Designing a minibinder for an integrase DNA-binding domain

The target is an integrase DNA-binding domain-containing protein from Sphingomonadaceae, and the sequence used may be just one domain of it. The site is a set of strands with nearby loops and a helix, where arginines and lysines lie among hydrophobic side chains.

Target sequence: MLSELAVRQAKAKEKDYKLSDSEGLYLFVAKSGRRSWRLKYRFAGKERRLVLGAYPEMSLKQARDRKLEARKLLAEGKDPGPFVRRCRV

Starting binder, 80 residues: PNYSGVDPSKMLKKIKELMIEAGVDPKKFTEKHVKILIDLMEKHPDDIDRIVDDFVDKTGLSQYEAVLFNNHDIIKEAAQ

Folding the sequences together gives this model.
Amino acid sequence: MLSELAVRQAKAKEKDYKLSDSEGLYLFVAKSGRRSWRLKYRFAGKERRLVLGAYPEMSLKQARDRKLEARKLLAEGKDPGPFVRRCRV
Amino acid sequence: PNYSGVDPSKMLKKIKELMIEAGVDPKKFTEKHVKILIDLMEKHPDDIDRIVDDFVDKTGLSQYEAVLFNNHDIIKEAAQ
Repeated sequence: MLSELAVRQAKAKEKDYKLSDSEGLYLFVAKSGRRSWRLKYRFAGKERRLVLGAYPEMSLKQARDRKLEARKLLAEGKDPGPFVRRCRV
Repeated sequence: PNYSGVDPSKMLKKIKELMIEAGVDPKKFTEKHVKILIDLMEKHPDDIDRIVDDFVDKTGLSQYEAVLFNNHDIIKEAAQ
């Protein structure tokens, strides 16, 4: 699991990389230094990925809350993709 | 995939609809950004991470990262 410090200090490298948190949540760190929260999950036998939001506008806590919302939908047999697309700015 | 016959105005309209549905202000997204997106889609077919990351790097419009990433299948269909 990630710490607030590890997220804040994640810096650009020669290649894109990711820092895993839990249950498919990860911080994507672009070569440019841009950071975004992404969720990897499986639905209907397929692997899917979604962008949840940008860091630091979306905090680690907020990203975990969004992950929990998506995991609840998955537990109900629903694809969280449509839900994430309809989330407010 | 061949996007040479794309109508940028039609594609722009569809992308703005997706932005409004997602609660994102479409004001700064214009036809020139559609053309940038098409160029990236041609250069990096099916590499959504690369397409969207390069788009944000070129334009600075990071507010559109999620909507472009999460709706890539719909946007790709609109380009055809």

The binder meets the site with helices 3 and 4. Each variant edits the current lead, the best binder so far, and is compared with it. All structures and binding effects here are computed, and only experiments could confirm them.

1. The edits are D49->Y and A66->L. In helix 3, D49 forms a salt bridge with target R38, and in helix 4, A66 packs on target V51. In silico, the pair should lower affinity. No reliable pose emerges, so either the lost charge or the added bulk could be responsible.

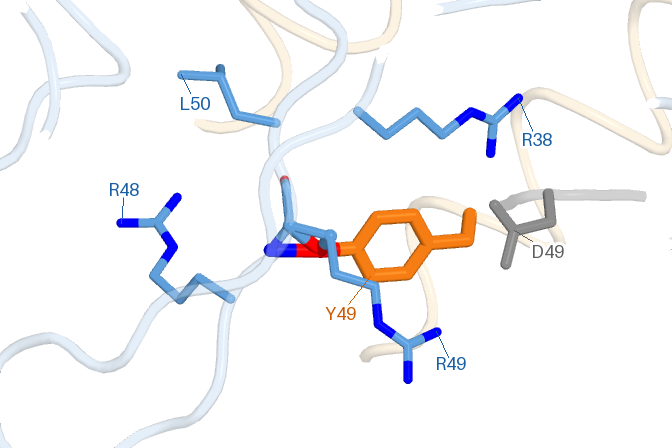
D49->Y beside target R38, R48, R49 and L50, with the old side chain gray, the new one orange and target residues blue, as in all close-ups. Only one of the repeated predictions is pictured each time, with dashes for its possible hydrogen bonds; a bond that most other predictions lack is treated as absent in the text.

2. Next come A22->K and D57->K. A22, in helix 1, grazes target R85, R86 and C87, while D57, in helix 3, hydrogen-bonds to target S32 and pairs with target R34. The affinity forecast is a decline from the current lead. The binder's placement becomes uncertain, perhaps because both edits bring positive charge toward arginines.

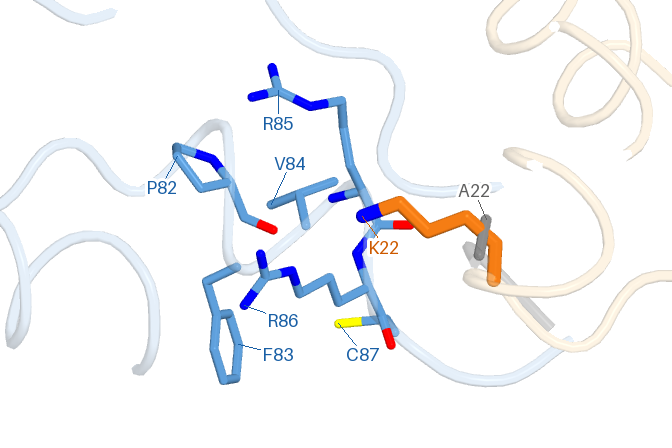
A22->K, overlaid on the earlier design's pose, with target residues P82 to C87.

3. This variant combines D53->S and S62->E. D53, in helix 3, makes a salt bridge and a backbone hydrogen bond with target R34 but lies near the like-charged target D16. S62, in helix 4, has no lasting contact. The edited binder should bind more avidly than the current lead, according to the model. S53 hydrogen-bonds to D16 and packs on target F28, E62 lies against R34, and binder D49 gains contact with target Y26. Relieved repulsion or new packing could explain the gain. Both edits are carried forward.

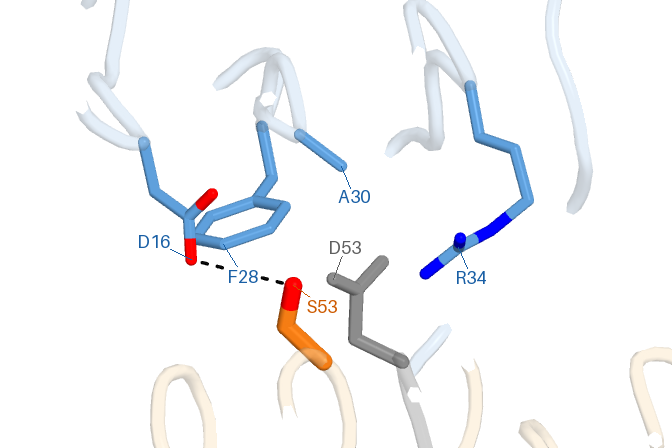
D53->S with target D16, F28, A30 and R34.

4. The edits are D54->Q and F69->L. D54, in helix 3, pairs with target K31 and sits near target D16. F69, in helix 4, rests on target R38, R49, L50 and V51. Carrying both, the binder is predicted to interact about as strongly as the current lead. Q54 makes no persistent contact, binder D57 loses its bridge to K31, and L69 keeps only R38 and V51. The edits may be individually neutral or may cancel, and neither is kept.

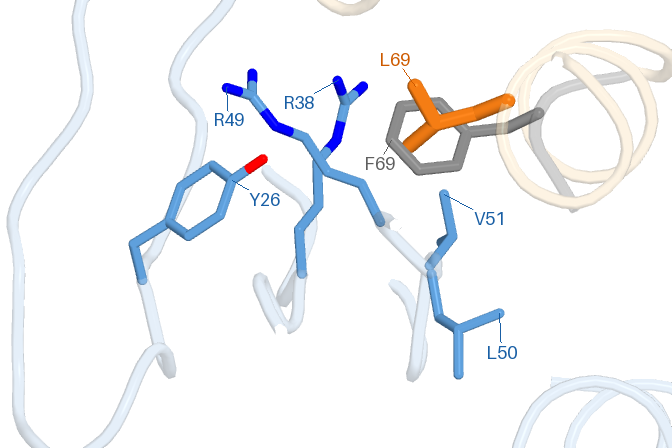
F69->L with target Y26, R38, R49, L50 and V51.

5. D49->A is tested alone. In the current lead, D49 bridges to target K18, R38 and R49, hydrogen-bonds to Y26, and packs on Y26 and F28. Upon this edit, the complex is expected to form less readily. Alanine only brushes R38, and binder S53 loses its contacts with target D16 and F28. The carboxylate probably anchors helix 3 in this basic cluster.

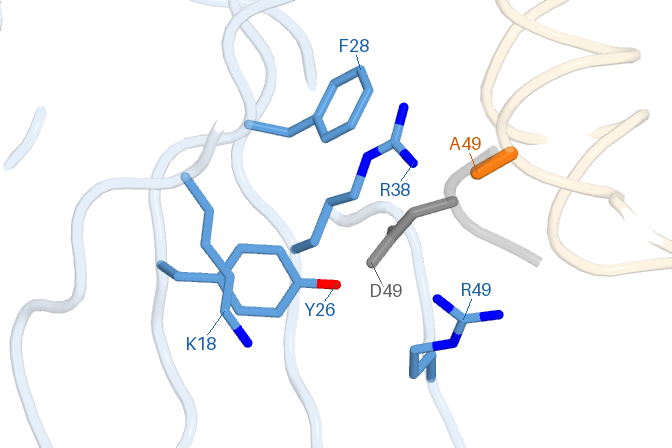
D49->A with target K18, Y26, F28, R38 and R49.

6. F69->V replaces the ring lying across target R38, R49, L50 and V51. For this edit, the computed verdict on binding is strongly favorable. Valine packs on just R49 and V51, and binder N70 gains a backbone hydrogen bond to target R48. A compact, beta-branched side chain may let helix 4 settle against the strand, so touching more residues need not mean a better fit. The variant becomes the current lead.

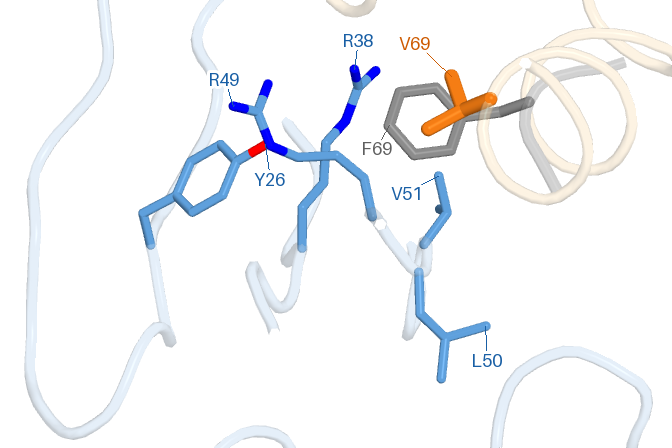
F69->V with target Y26, R38, R49, L50 and V51.

7. Now V56->I accompanies N70->P. V56, in helix 3, packs on target R34. N70, in helix 4, packs on target L50 and makes backbone hydrogen bonds involving target R48 and V51. In silico, these edits should lower affinity sharply. I56 still meets R34, but P70 only skims R49 and L50. Proline cannot donate hydrogen bonds and can distort a helix, making it the likelier cause, though it is not tested alone.

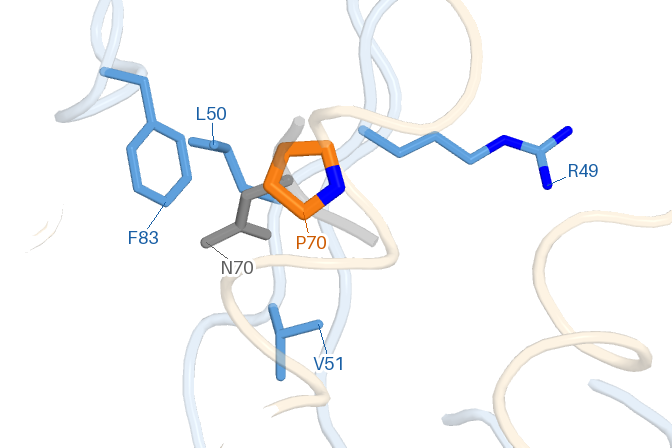
N70->P with target R49, L50, V51 and F83.

8. D49->S swaps the carboxylate that engages target Y26, F28, R38 and R49 for a hydroxyl. The affinity forecast is a steep decline from the current lead. Serine hardly reaches those residues, while binder V69 loses target R49 and binder N70 loses its bond to target R48. Polarity alone seems insufficient here without aspartate's charge and reach.

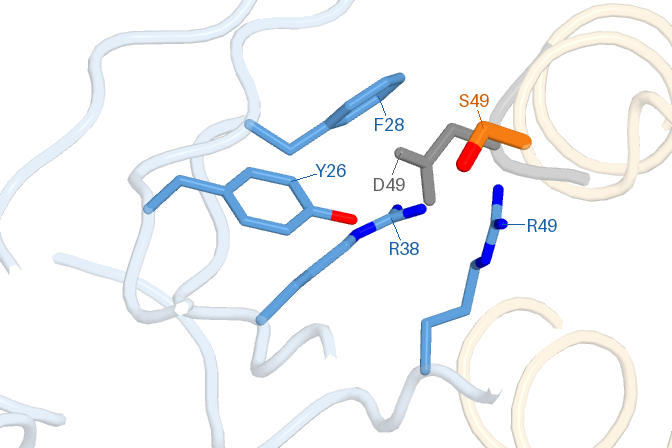
D49->S with target Y26, F28, R38 and R49.

9. Helix 3 receives I48->H and S53->I. I48 lightly touches target R49, and S53 hydrogen-bonds to target D16 and packs on F28. This binder is predicted to bind far less avidly than the current lead. With no dependable pose, the cause is open. Isoleucine may crowd the surface near D16, or histidine may disturb the binder's own packing.

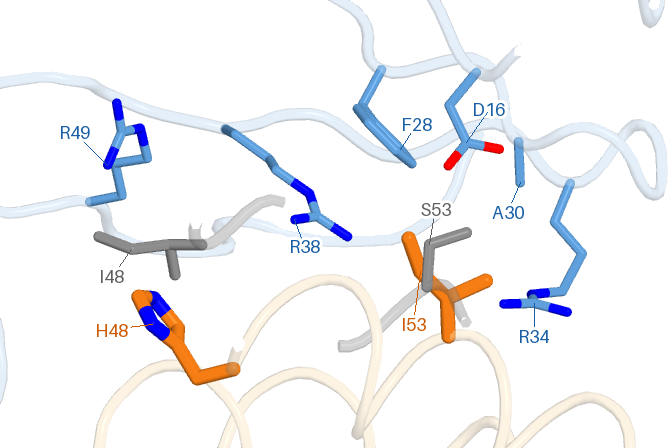
S53->I and I48->H with target D16, F28, A30, R34, R38 and R49.

10. N71->D changes a helix 4 residue that has no stable target contact in the current lead. Carrying it, the binder forms a modelled interaction that roughly matches the lead's. D71 does form salt bridges with target R48 and R85, but these may only repay the cost of shedding water from the charges. The edit is not kept.

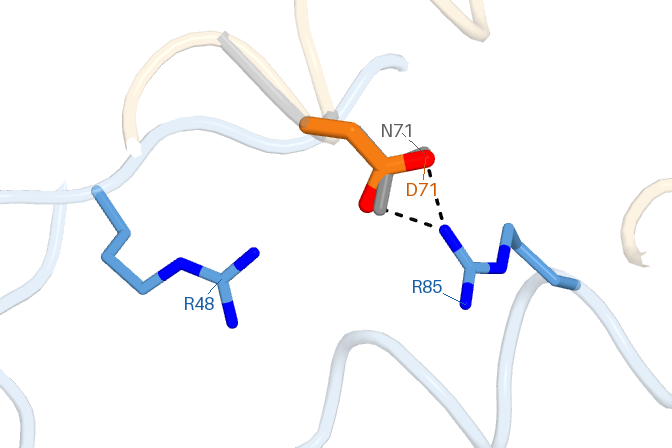
N71->D with target R48 and R85.

11. V69->Y puts a phenol ring where valine packs on target R49 and V51. Upon this edit, the complex is predicted to form much less readily. Tyrosine spreads over R38, R49, L50 and V51, the pose shifts, and binder D49 loses target Y26 and F28. Bulk here appears to displace the anchor on the neighboring helix.

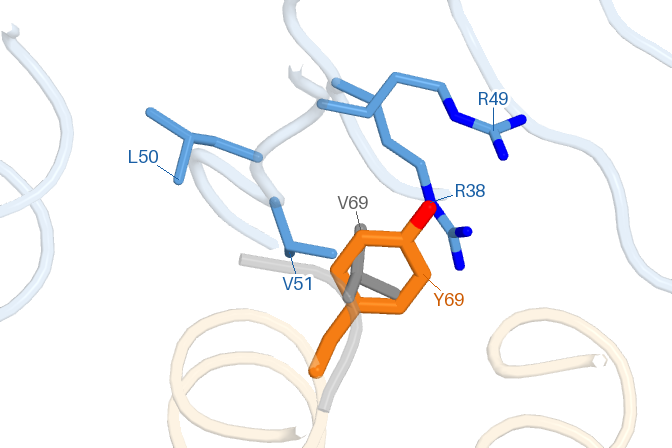
V69->Y with target R38, R49, L50 and V51.

12. D54->W replaces the aspartate that pairs with target K31 near target D16. The computed verdict on binding is unfavorable. Tryptophan makes only glancing contact with either, and binder D57 also loses its bridge to K31, although binder R50 gains a hydrogen bond to the D16 backbone. The ring seems to find too little packing to replace the lost charge pairing.

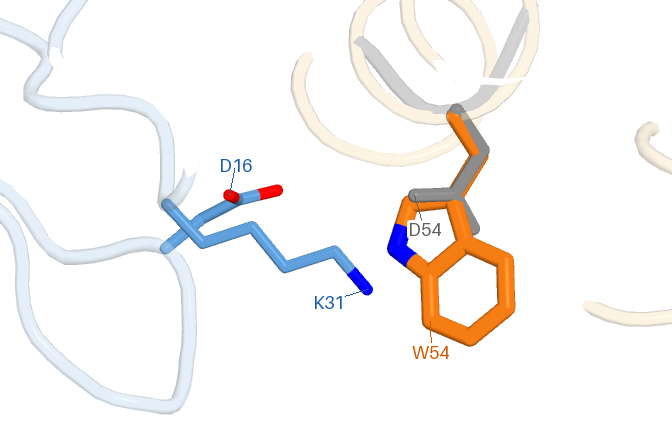
D54->W with target D16 and K31.

13. The edits are D49->R and D57->Y. D49 holds target Y26, F28, R38 and R49, and D57 bridges to target K31 and R34. In silico, the pair should reduce affinity greatly. No trustworthy pose is found. An arginine facing R38 and R49 would likely be repelled, but the loss of D57 may contribute too.

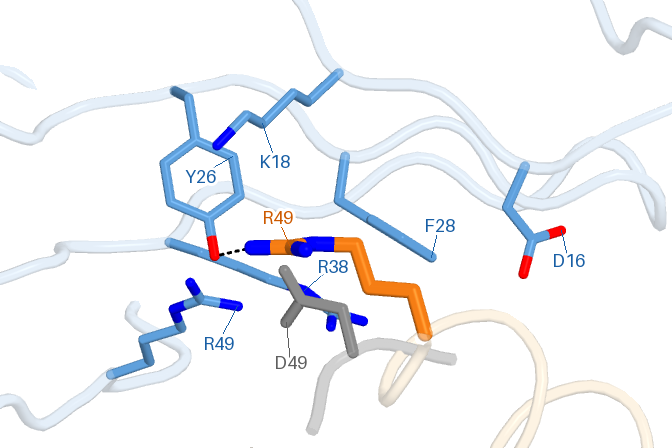
D49->R with target D16, K18, Y26, F28, R38 and R49.

14. S53->D, which restores the starting residue, comes with D73->V. S53 contacts target D16 and F28, and D73, in helix 4, pairs with target R48. The affinity forecast is an improvement over the current lead. D53 again lies near D16, but now packs on D16, F28 and A30 and binds target K31 through a salt bridge and a hydrogen bond to its backbone. V73 packs on target K46, and binder R50 pairs with D16, perhaps offsetting the repulsion. Some contacts with target R34 and R48 are lost. Both edits are carried forward, with the credit unresolved.

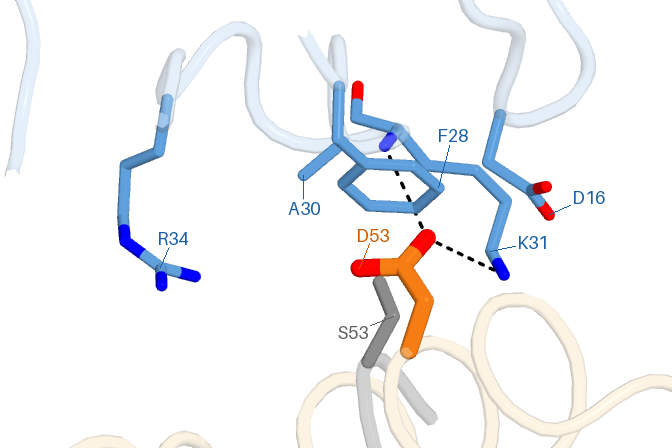
S53->D with target D16, F28, A30, K31 and R34.

15. Helix 4 receives A66->I and E77->I. A66 packs on target V51, and E77 forms a salt bridge with target K46. This binder is expected to bind far less avidly than the current lead. The model cannot place it with confidence. Crowding at V51 and loss of the K46 pairing are both plausible causes.

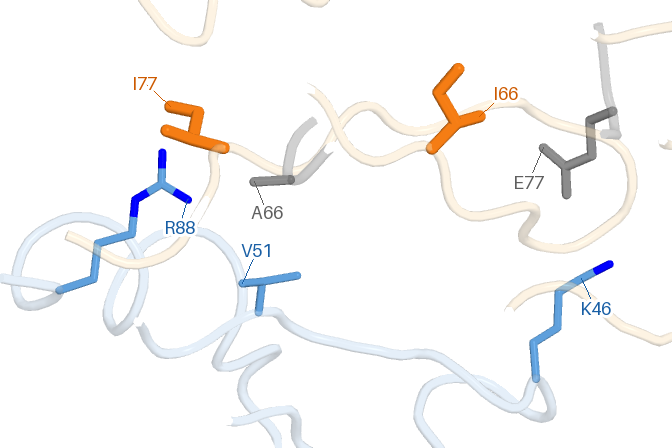
E77->I and A66->I, overlaid on the earlier design's pose, with target K46, V51 and R88.

16. The edits are V69->F and H72->Y. V69 packs on target R49 and V51, while H72, also in helix 4, hydrogen-bonds to the backbone of target E47 and lies against R48. Carrying both, the binder has a much weaker predicted interaction than the current lead, and its pose is unresolved. This fits the earlier cost of rings at position 69, though Y72 may share the blame.

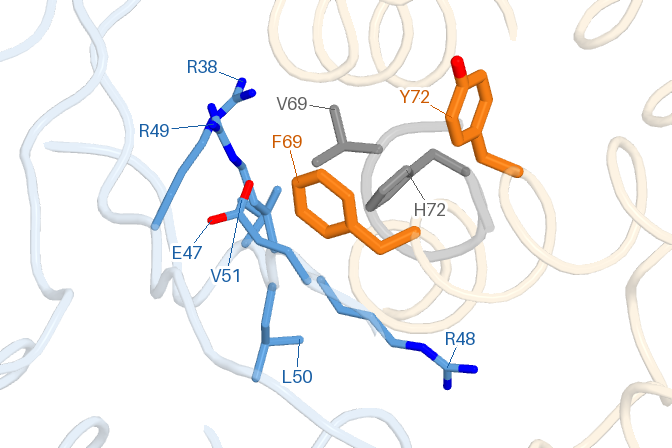
V69->F and H72->Y with target R38, E47, R48, R49, L50 and V51.

17. D54->Y is paired with A66->Q. D54 bridges to target K31 near D16, and A66 sits against target V51. Upon these edits, the complex is predicted to form far less readily, and no clear pose appears. Every variant that enlarges A66 loses its pose, suggesting a tight space, but each also carries another edit.

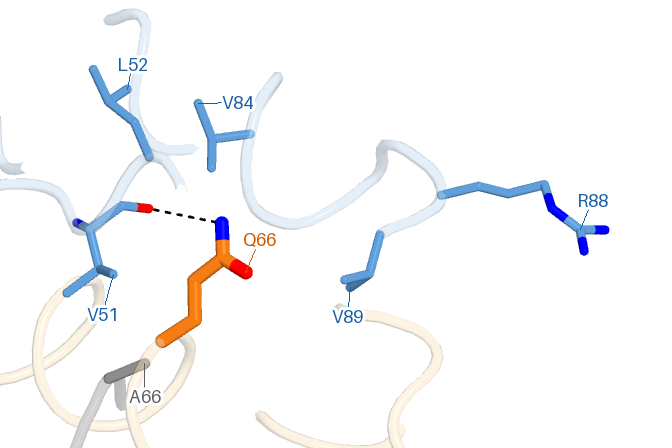
A66->Q with target V51, L52, V84, R88 and V89.

The best design overall is variant 14, which differs from the start by S62->E, F69->V and D73->V. It is predicted to bind far better than the starting binder, and its interface is modelled with confidence.

Final sequence: PNYSGVDPSKMLKKIKELMIEAGVDPKKFTEKHVKILIDLMEKHPDDIDRIVDDFVDKTGLEQYEAVLVNNHVIIKEAAQ

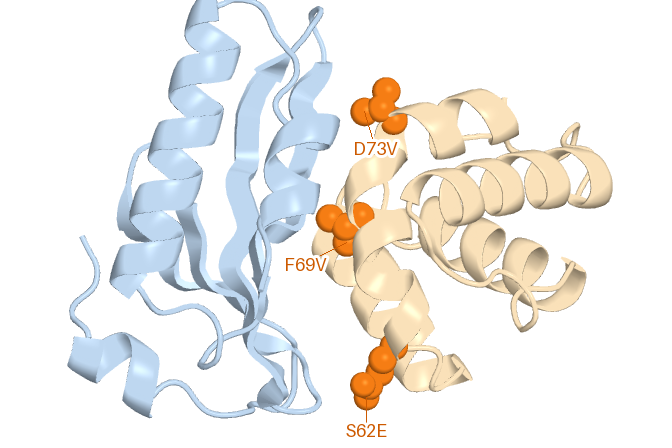
The final complex, with the target pale blue, the binder pale orange and side chains that differ from the start as orange spheres.

For this target, the predictions favor acidic side chains facing the basic residues, with compact packing along the strand that carries target V51. The clearest preferences are aspartate at binder position 49, meeting target Y26, F28, R38 and R49, and valine at binder position 69, against target R49 and V51.

Support for the other positions is less direct. On helix 3, D53, D54 and D57 gather around target K31, while R50 pairs with target D16. On helix 4, E62 and E65 meet target R34, with E65 also reaching R38. A small A66 fits against target V51, N70 and H72 hydrogen-bond to the target backbone, and V73 and E77 engage target K46.

The predictions argue against removing the charge at binder position 49 and against aromatic rings at 54 or 69. More tentatively, they disfavor larger residues at 66, proline at 70 and new positive charges facing the target's arginines. Extra salt bridges, as at position 71, do not by themselves improve predicted binding.